Researcher: The target is the phosphomevalonate dehydratase small subunit from Methanosarcina mazei.

Target sequence: MIPIKFKGRTISRGCAEGEVLISRDPISFLGSVDPRTGIVVEEKHSLAGKSIKGKVLVFPHGKGSTVGSYVMYQLKKNEAAPAAIINLETEPIVAVGAIISEIPLVDMLEKDPYEFLKDGDTVLVNGSEGYIELLKQGEGQAKK

Starting minibinder sequence: SDRAYARILLGLLVKQYNKTKDPEDKRFFRNFANVTKKFIDDPGMTYEELAEELKEVIIEHVAQ

Here is the predicted structure of the unmutated complex.
Amino acid sequence: MIPIKFKGRTISRGCAEGEVLISRDPISFLGSVDPRTGIVVEEKHSLAGKSIKGKVLVFPHGKGSTVGSYVMYQLKKNEAAPAAIINLETEPIVAVGAIISEIPLVDMLEKDPYEFLKDGDTVLVNGSEGYIELLKQGEGQAKK
Amino acid sequence: SDRAYARILLGLLVKQYNKTKDPEDKRFFRNFANVTKKFIDDPGMTYEELAEELKEVIIEHVAQ
Repeated sequence: MIPIKFKGRTISRGCAEGEVLISRDPISFLGSVDPRTGIVVEEKHSLAGKSIKGKVLVFPHGKGSTVGSYVMYQLKKNEAAPAAIINLETEPIVAVGAIISEIPLVDMLEKDPYEFLKDGDTVLVNGSEGYIELLKQGEGQAKK
Repeated sequence: SDRAYARILLGLLVKQYNKTKDPEDKRFFRNFANVTKKFIDDPGMTYEELAEELKEVIIEHVAQ
């Protein structure tokens, strides 16, 4: 039986679940995400054209401007923020952004999320307890 | 606990402060660290108050 719950580090408390949107590309909230819609507008980003709204957003770490925390707060106020975030190792701008926006965030998972998560999976992120839980595998998991 | 999580955040902020060369960015990270340490050291300060003070630091920084 494959484990469905994985321990990590709490960065921002709270608990939320949603469909996974996953990328190996770092995210710059300032300039790469439209704060009104949650659409990724950075043309060369693997998520270009997709909305982060309501997703469990998985990316390795943030990049770019110190004002990225404010953009995350704008996303939340516009109801376009992700439901939760999973990082490999969170840097302070994303951490502060998640805290002020009340977005649950877990990083430094005991197992590499890129080894077991894919787009379309449903995941619960429990930032308050420091773990994530794979609730449902998405399409393309046609195993019995 | 909330304070255990805040100690993690403080560590991240201090690490970033030490790596940052731009004086305005260093001041920005120092201000975050000071707010976070205030929360750690004051049992009467709520998590909601921490979040609000962190937001004030960001708003002030953006306004420059």

Modeller: All structures and binding effects discussed here are computed predictions, not measurements.

Researcher: The first round changes binder Leu12 to Tyr. What happens?

Modeller: The starting design has no reliable placement on the target, so Leu12 has no assignable contacts. Predicted binding is unchanged and poor. The tyrosine variant cannot be placed reliably either, and the start remains the reference, meaning the best design so far.

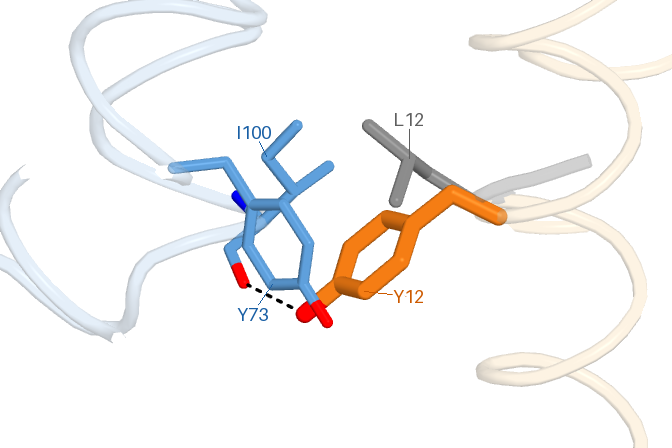
Binder Leu12 to Tyr, with the old binder laid onto the new pose, the old side chain in gray, the new one in orange and target Tyr73 and Ile100 in blue. Only one of the repeated predictions is pictured each time, with dashes for its possible hydrogen bonds; the text follows the consensus of the predictions, so the two can differ.

Researcher: What about His61 to Gln, in the binder's third helix?

Modeller: His61 has no trustworthy contacts to begin with. The modelled interaction stays just as weak, and the placement is still uncertain, so this says little about what the position needs. The reference stands.

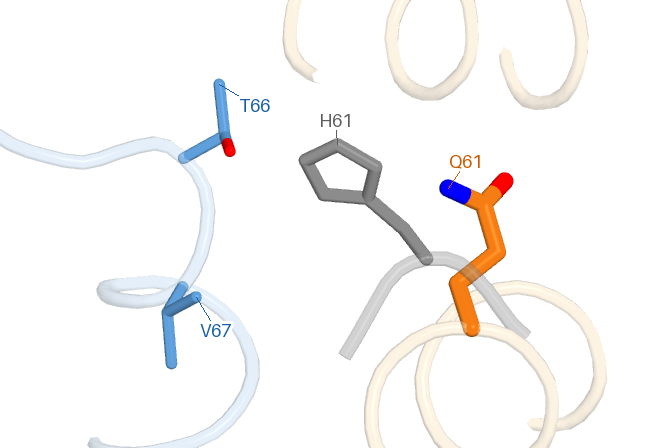
Binder His61 to Gln, with target Thr66 and Val67.

Researcher: And Tyr47 to Asp, in the same helix?

Modeller: The partners of Tyr47 are likewise unknown. Computed binding remains equally poor. Trading an aromatic ring for a negative charge yields no clear binding mode, and the mutation is dropped.

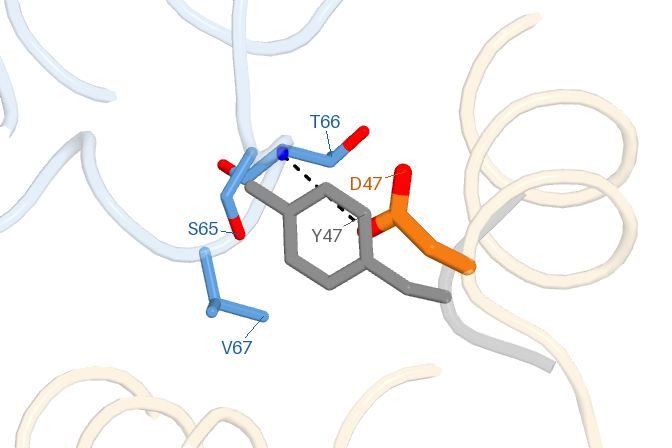
Binder Tyr47 to Asp, with the old binder superimposed on the new pose and target Ser65, Thr66 and Val67 drawn.

Researcher: The next round combines binder Ser1 to Asp at the chain's tip, Leu12 to Met in the first helix and Ile58 to Val in the third. How does it fare?

Modeller: None of the old residues has a defined partner. The modelled interaction gets much stronger, and this variant becomes the reference. The binder now has a definite placement: Met12 rests against target Glu91 and Pro92, Val58 sits against target Ser69, Tyr70 and Ile100, and Asp1 makes no lasting contact. Flexible methionine may adapt to the surface better than leucine, and valine may fit where isoleucine is crowded. Because the mutations arrive together, none can take the credit alone.

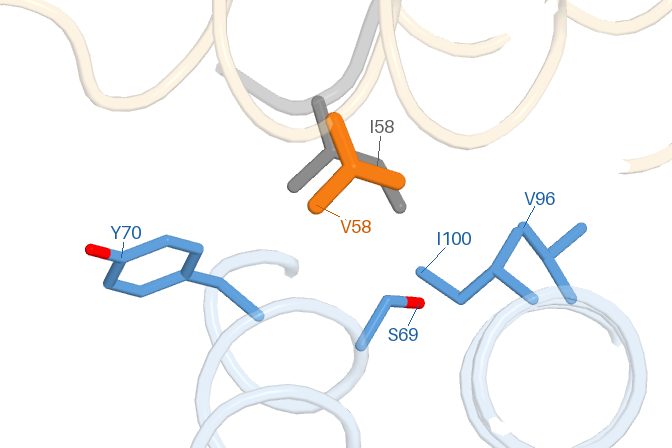
Binder Ile58 to Val, with target Ser69, Tyr70, Val96 and Ile100.

Researcher: On that reference, what do Met12 to Ala, Gln16 to Asn and Ala51 to Trp do together?

Modeller: In the binder's first helix, Met12 touches target Glu91 and Pro92, and Gln16 also meets Pro92. Ala51, in the third, only grazes target Ile99 and Ile100. The predicted effect is strongly negative, so the reference stays. The binder no longer has a dependable placement. Shortening two side chains may strip away packing around Pro92, and tryptophan may be too bulky, but these causes cannot be separated.

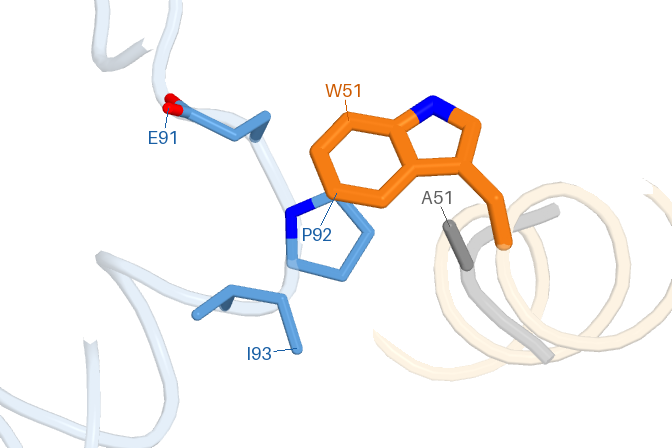
Binder Ala51 to Trp, with the old binder overlaid on the new pose and target Glu91, Pro92 and Ile93 drawn.

Researcher: How about Ile8 to Tyr, in the binder's first helix?

Modeller: Ile8 lies against target Arg9. Computed binding goes down, so isoleucine stays. Tyrosine keeps that packing and adds hydrogen bonds to target Arg9 and Glu89. Other contacts appear too, but binder Gln16 leaves target Pro92, and the salt bridge from binder Glu48 to target Arg13 is lost. The larger ring may shift the binder at a cost the new bonds do not repay.

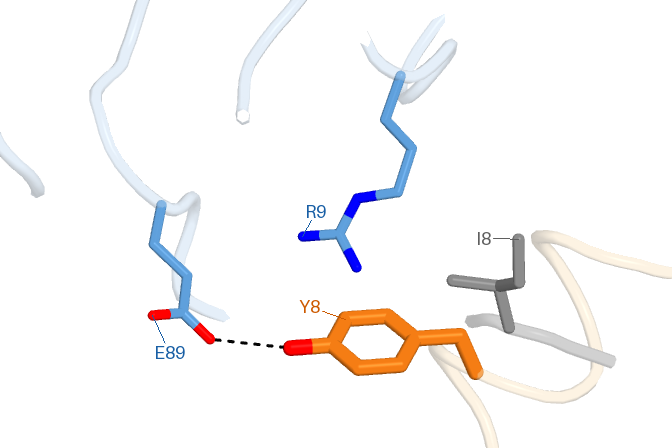
Binder Ile8 to Tyr, with target Arg9 and Glu89.

Researcher: What does binder His61 to Ser do?

Modeller: In the current reference, His61 forms a hydrogen bond with target Thr66. The mutation is predicted to destabilize the complex greatly and is not kept. Serine makes no steady contact, probably because it is too short to reach. Despite some new packing elsewhere, binder Val62 parts from target Val67, and the contacts of binder Gln16 with target Pro92 and binder Glu48 with target Arg13 disappear again.

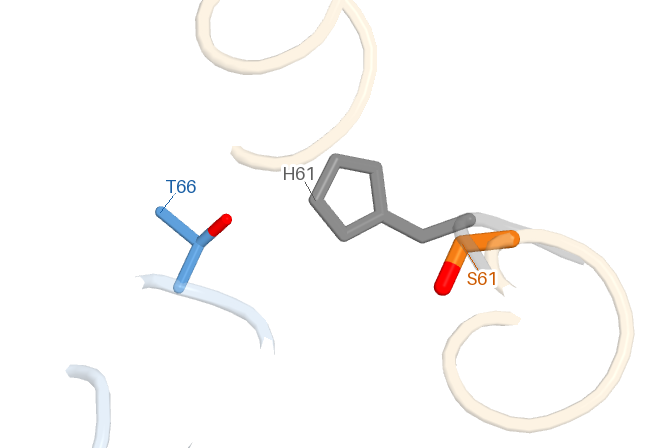
Binder His61 to Ser, with target Thr66.

Researcher: And Lys55 to Asn, also in the third helix?

Modeller: Lys55 leans on target Tyr73 and Ile100. Predicted binding is sharply reduced, so lysine remains. Asparagine still touches both and even adds a hydrogen bond to Tyr73, but binder Asp25 loses its hold on target Thr66, and the salt bridge to target Arg13 breaks. Lysine's long hydrocarbon stem probably suits these hydrophobic neighbours better than a short polar amide does.

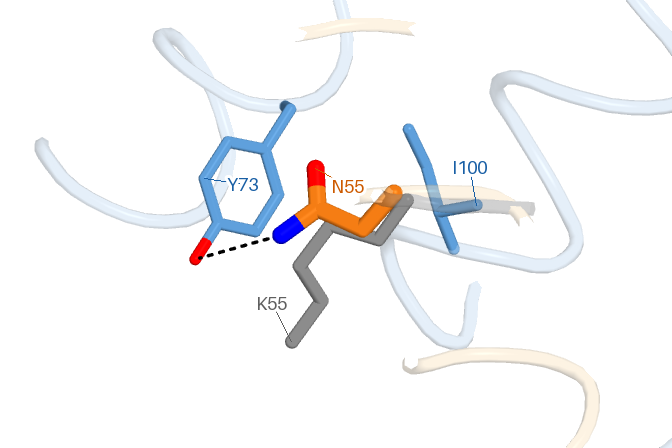
Binder Lys55 to Asn, with target Tyr73 and Ile100.

Researcher: This round joins binder Met12 to Leu with Ile59 to Glu and Val62 to Ala, the latter two in the third helix. What is the result?

Modeller: Met12 contacts target Glu91 and Pro92, Ile59 just brushes target Tyr70, and Val62 sits against target Val67 and Tyr70. The modelled interaction gets far weaker, and the reference holds. No reliable placement remains. Leucine at 12 is shared with the poorly placed start, which is suggestive, but lost packing at 62 or a charge beside Tyr70 could equally be responsible.

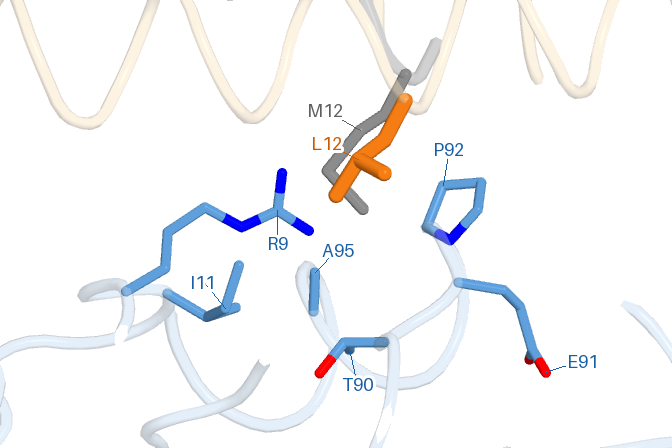
Binder Met12 to Leu, with target Arg9, Ile11, Thr90, Glu91, Pro92 and Ala95.

Researcher: In the binder's second helix, what comes of Phe29 to Gln?

Modeller: The ring of Phe29 rests on target Thr66 and Ile93. The predicted effect is negative, and the mutation is set aside. Glutamine only skims target Pro92 and Ile93. The first helix gains some packing, but binder Phe28 loses Ile93, binder Asp25 loses its hydrogen bond to Thr66, and the salt bridge to target Arg13 goes. A flexible polar side chain seems a poor substitute on this largely nonpolar patch.

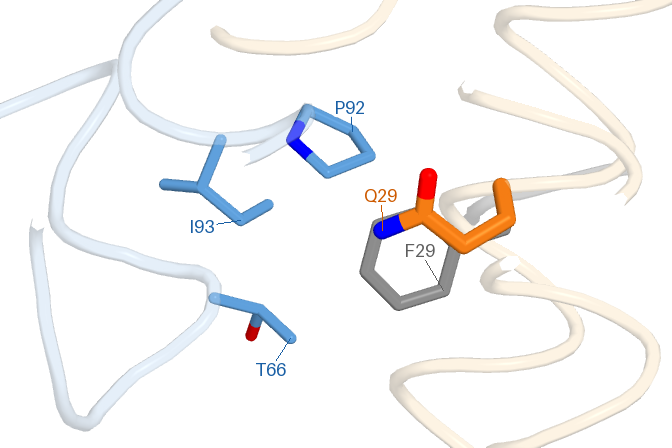
Binder Phe29 to Gln, with target Thr66, Pro92 and Ile93.

Researcher: What about Phe29 to Tyr, starting from the same contacts with target Thr66 and Ile93?

Modeller: Computed binding goes down here too, so phenylalanine stays. Tyrosine keeps both contacts, yet binder Phe28 again loses Ile93 and the same salt bridge is absent. The added hydroxyl may be hard to accommodate, nudging the binder aside. Together, these rounds suggest the site prefers a wholly nonpolar ring.

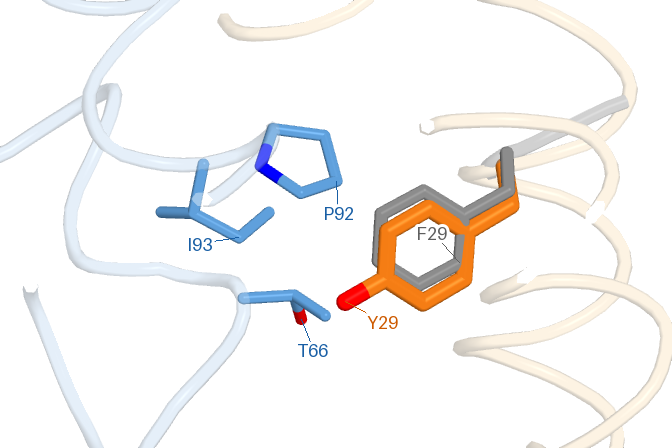
Binder Phe29 to Tyr, with target Thr66, Pro92 and Ile93.

Researcher: Back in the binder's first helix, how does Tyr5 to Ala fare?

Modeller: Tyr5 touches target Thr10. Predicted binding is greatly improved, making this the new reference. Alanine still meets Thr10, and the only change elsewhere is that binder Phe28 loses target Ile93, so the contacts do not explain the gain. One possibility is that the bulky ring hinders the helix from settling against this target strand.

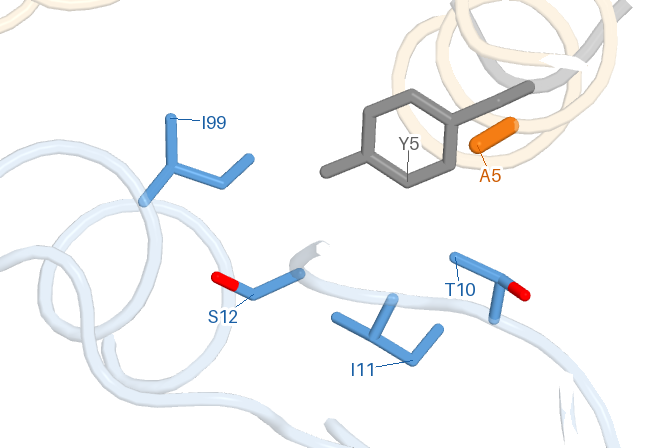
Binder Tyr5 to Ala, with target Thr10, Ile11, Ser12 and Ile99.

Researcher: Then what about Ala5 to Leu, replacing the alanine that meets target Thr10?

Modeller: The predicted effect is roughly neutral, and alanine is retained. Leucine reaches target Ile11 and Ser12 instead, while binder Asp2 picks up target Arg13. The position evidently has room for more than a methyl group, so the trouble with tyrosine may lie in its large, rigid ring.

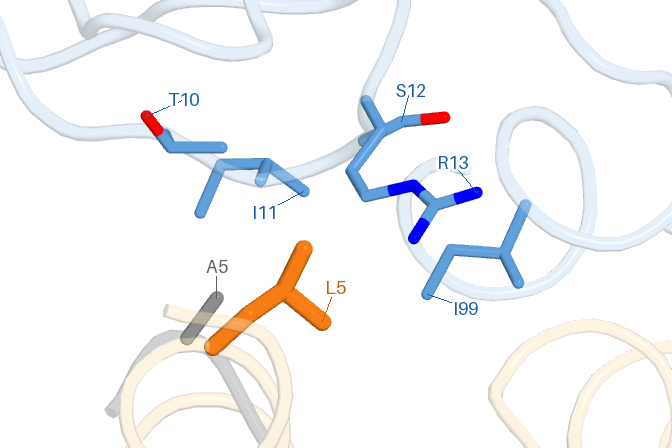
Binder Ala5 to Leu, with target Thr10, Ile11, Ser12, Arg13 and Ile99.

Researcher: What happens with Phe32 to Leu, in the binder's second helix?

Modeller: Phe32 lies against target Val96. The mutation is predicted to stabilize the complex and joins the reference. Leucine keeps the Val96 contact, and binder Ile59 now packs against target Tyr70. A smaller hydrophobic side chain may let the neighbouring helix sit more snugly.

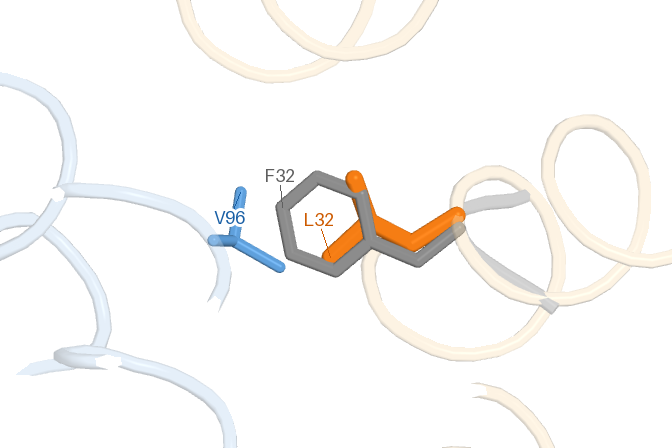
Binder Phe32 to Leu, with target Val96.

Researcher: And binder Ala51 to Val?

Modeller: Ala51 makes only glancing contact with target Ile99 and Ile100. Computed binding is about the same, so the reference keeps alanine. Valine meets Ile100 more fully, and packing is added between binder Asp2 and target Arg13 and between binder His61 and target Thr66. There seems to be space for modest bulk here, but little reward for it.

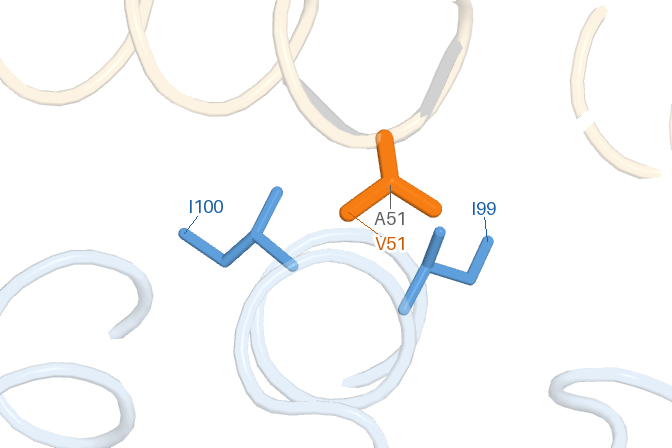
Binder Ala51 to Val, with target Ile99 and Ile100.

Researcher: How does binder His61 to Phe compare?

Modeller: His61 still hydrogen-bonds to target Thr66. Predicted binding is essentially unchanged, and histidine stays. Phenylalanine packs against Thr66 instead, and binder Leu13 gains contact with target Pro92. Given the large predicted loss with serine, a ring that reaches Thr66 probably matters more than the hydrogen bond itself.

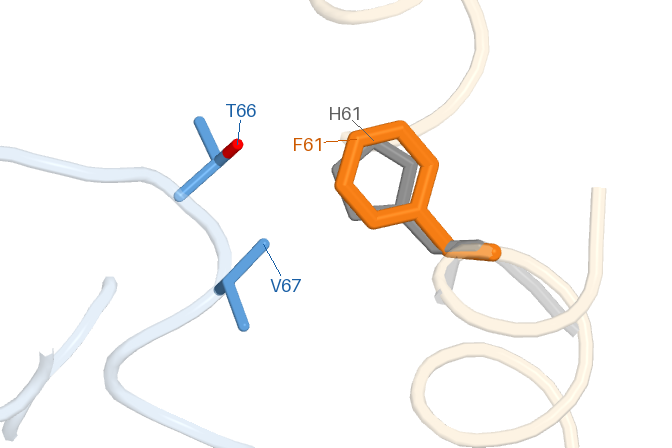
Binder His61 to Phe, with target Thr66 and Val67.

Researcher: Which design ranks best overall?

Modeller: The one carrying Ser1 to Asp, Tyr5 to Ala, Leu12 to Met, Phe32 to Leu and Ile58 to Val. Its predicted binding is far better than the start's, and its interface is modelled with confidence.

Final sequence: DDRAAARILLGMLVKQYNKTKDPEDKRFFRNLANVTKKFIDDPGMTYEELAEELKEVVIEHVAQ

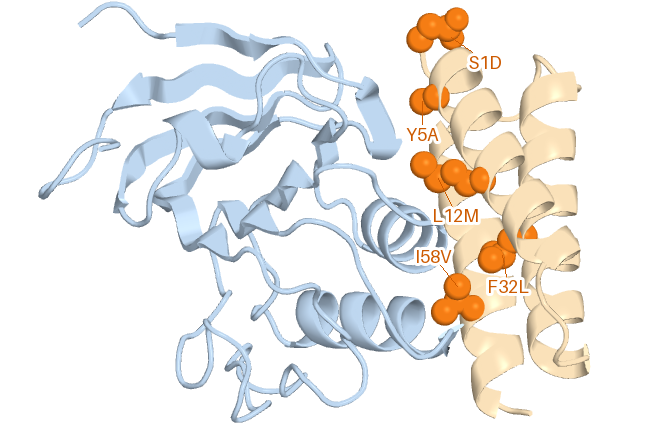
The whole final complex, with the target in pale blue, the binder in pale orange and side chains that differ from the start as orange spheres.

Researcher: So what does this target want from a binder?

Modeller: The predictions favor well-fitted nonpolar side chains against the target's helices. From the binder's second helix, Phe29 covers target Thr66, Pro92 and Ile93, and Leu32 meets target Val96. From the third, the long stem of Lys55 lies on target Tyr73 and Ile100, while Val58, Ile59 and Val62 gather around target Tyr70. From the first, Ile8 meets target Arg9, and Met12 and Gln16 meet target Pro92. Met12 and Val58 are supported only as part of a combined change.

Polar contacts complete the modelled interface. Binder Asp25 and His61 hydrogen-bond to target Thr66, though phenylalanine serves about as well at 61. Binder Asp2 and Glu48 form salt bridges with target Arg13, which binder Tyr47 also touches. The Glu48 bridge vanishes with every single mutation that lowers predicted binding, so it looks worth preserving, although no round tests it directly.

The predictions also favor alanine or leucine over tyrosine at binder position 5, and leucine over phenylalanine at 32, and they accept alanine or valine at 51. They argue against tyrosine at 8, polar groups at 29 and short polar side chains at 55 or 61. An extra hydrogen bond is not expected to help if it comes at the expense of the wider fit.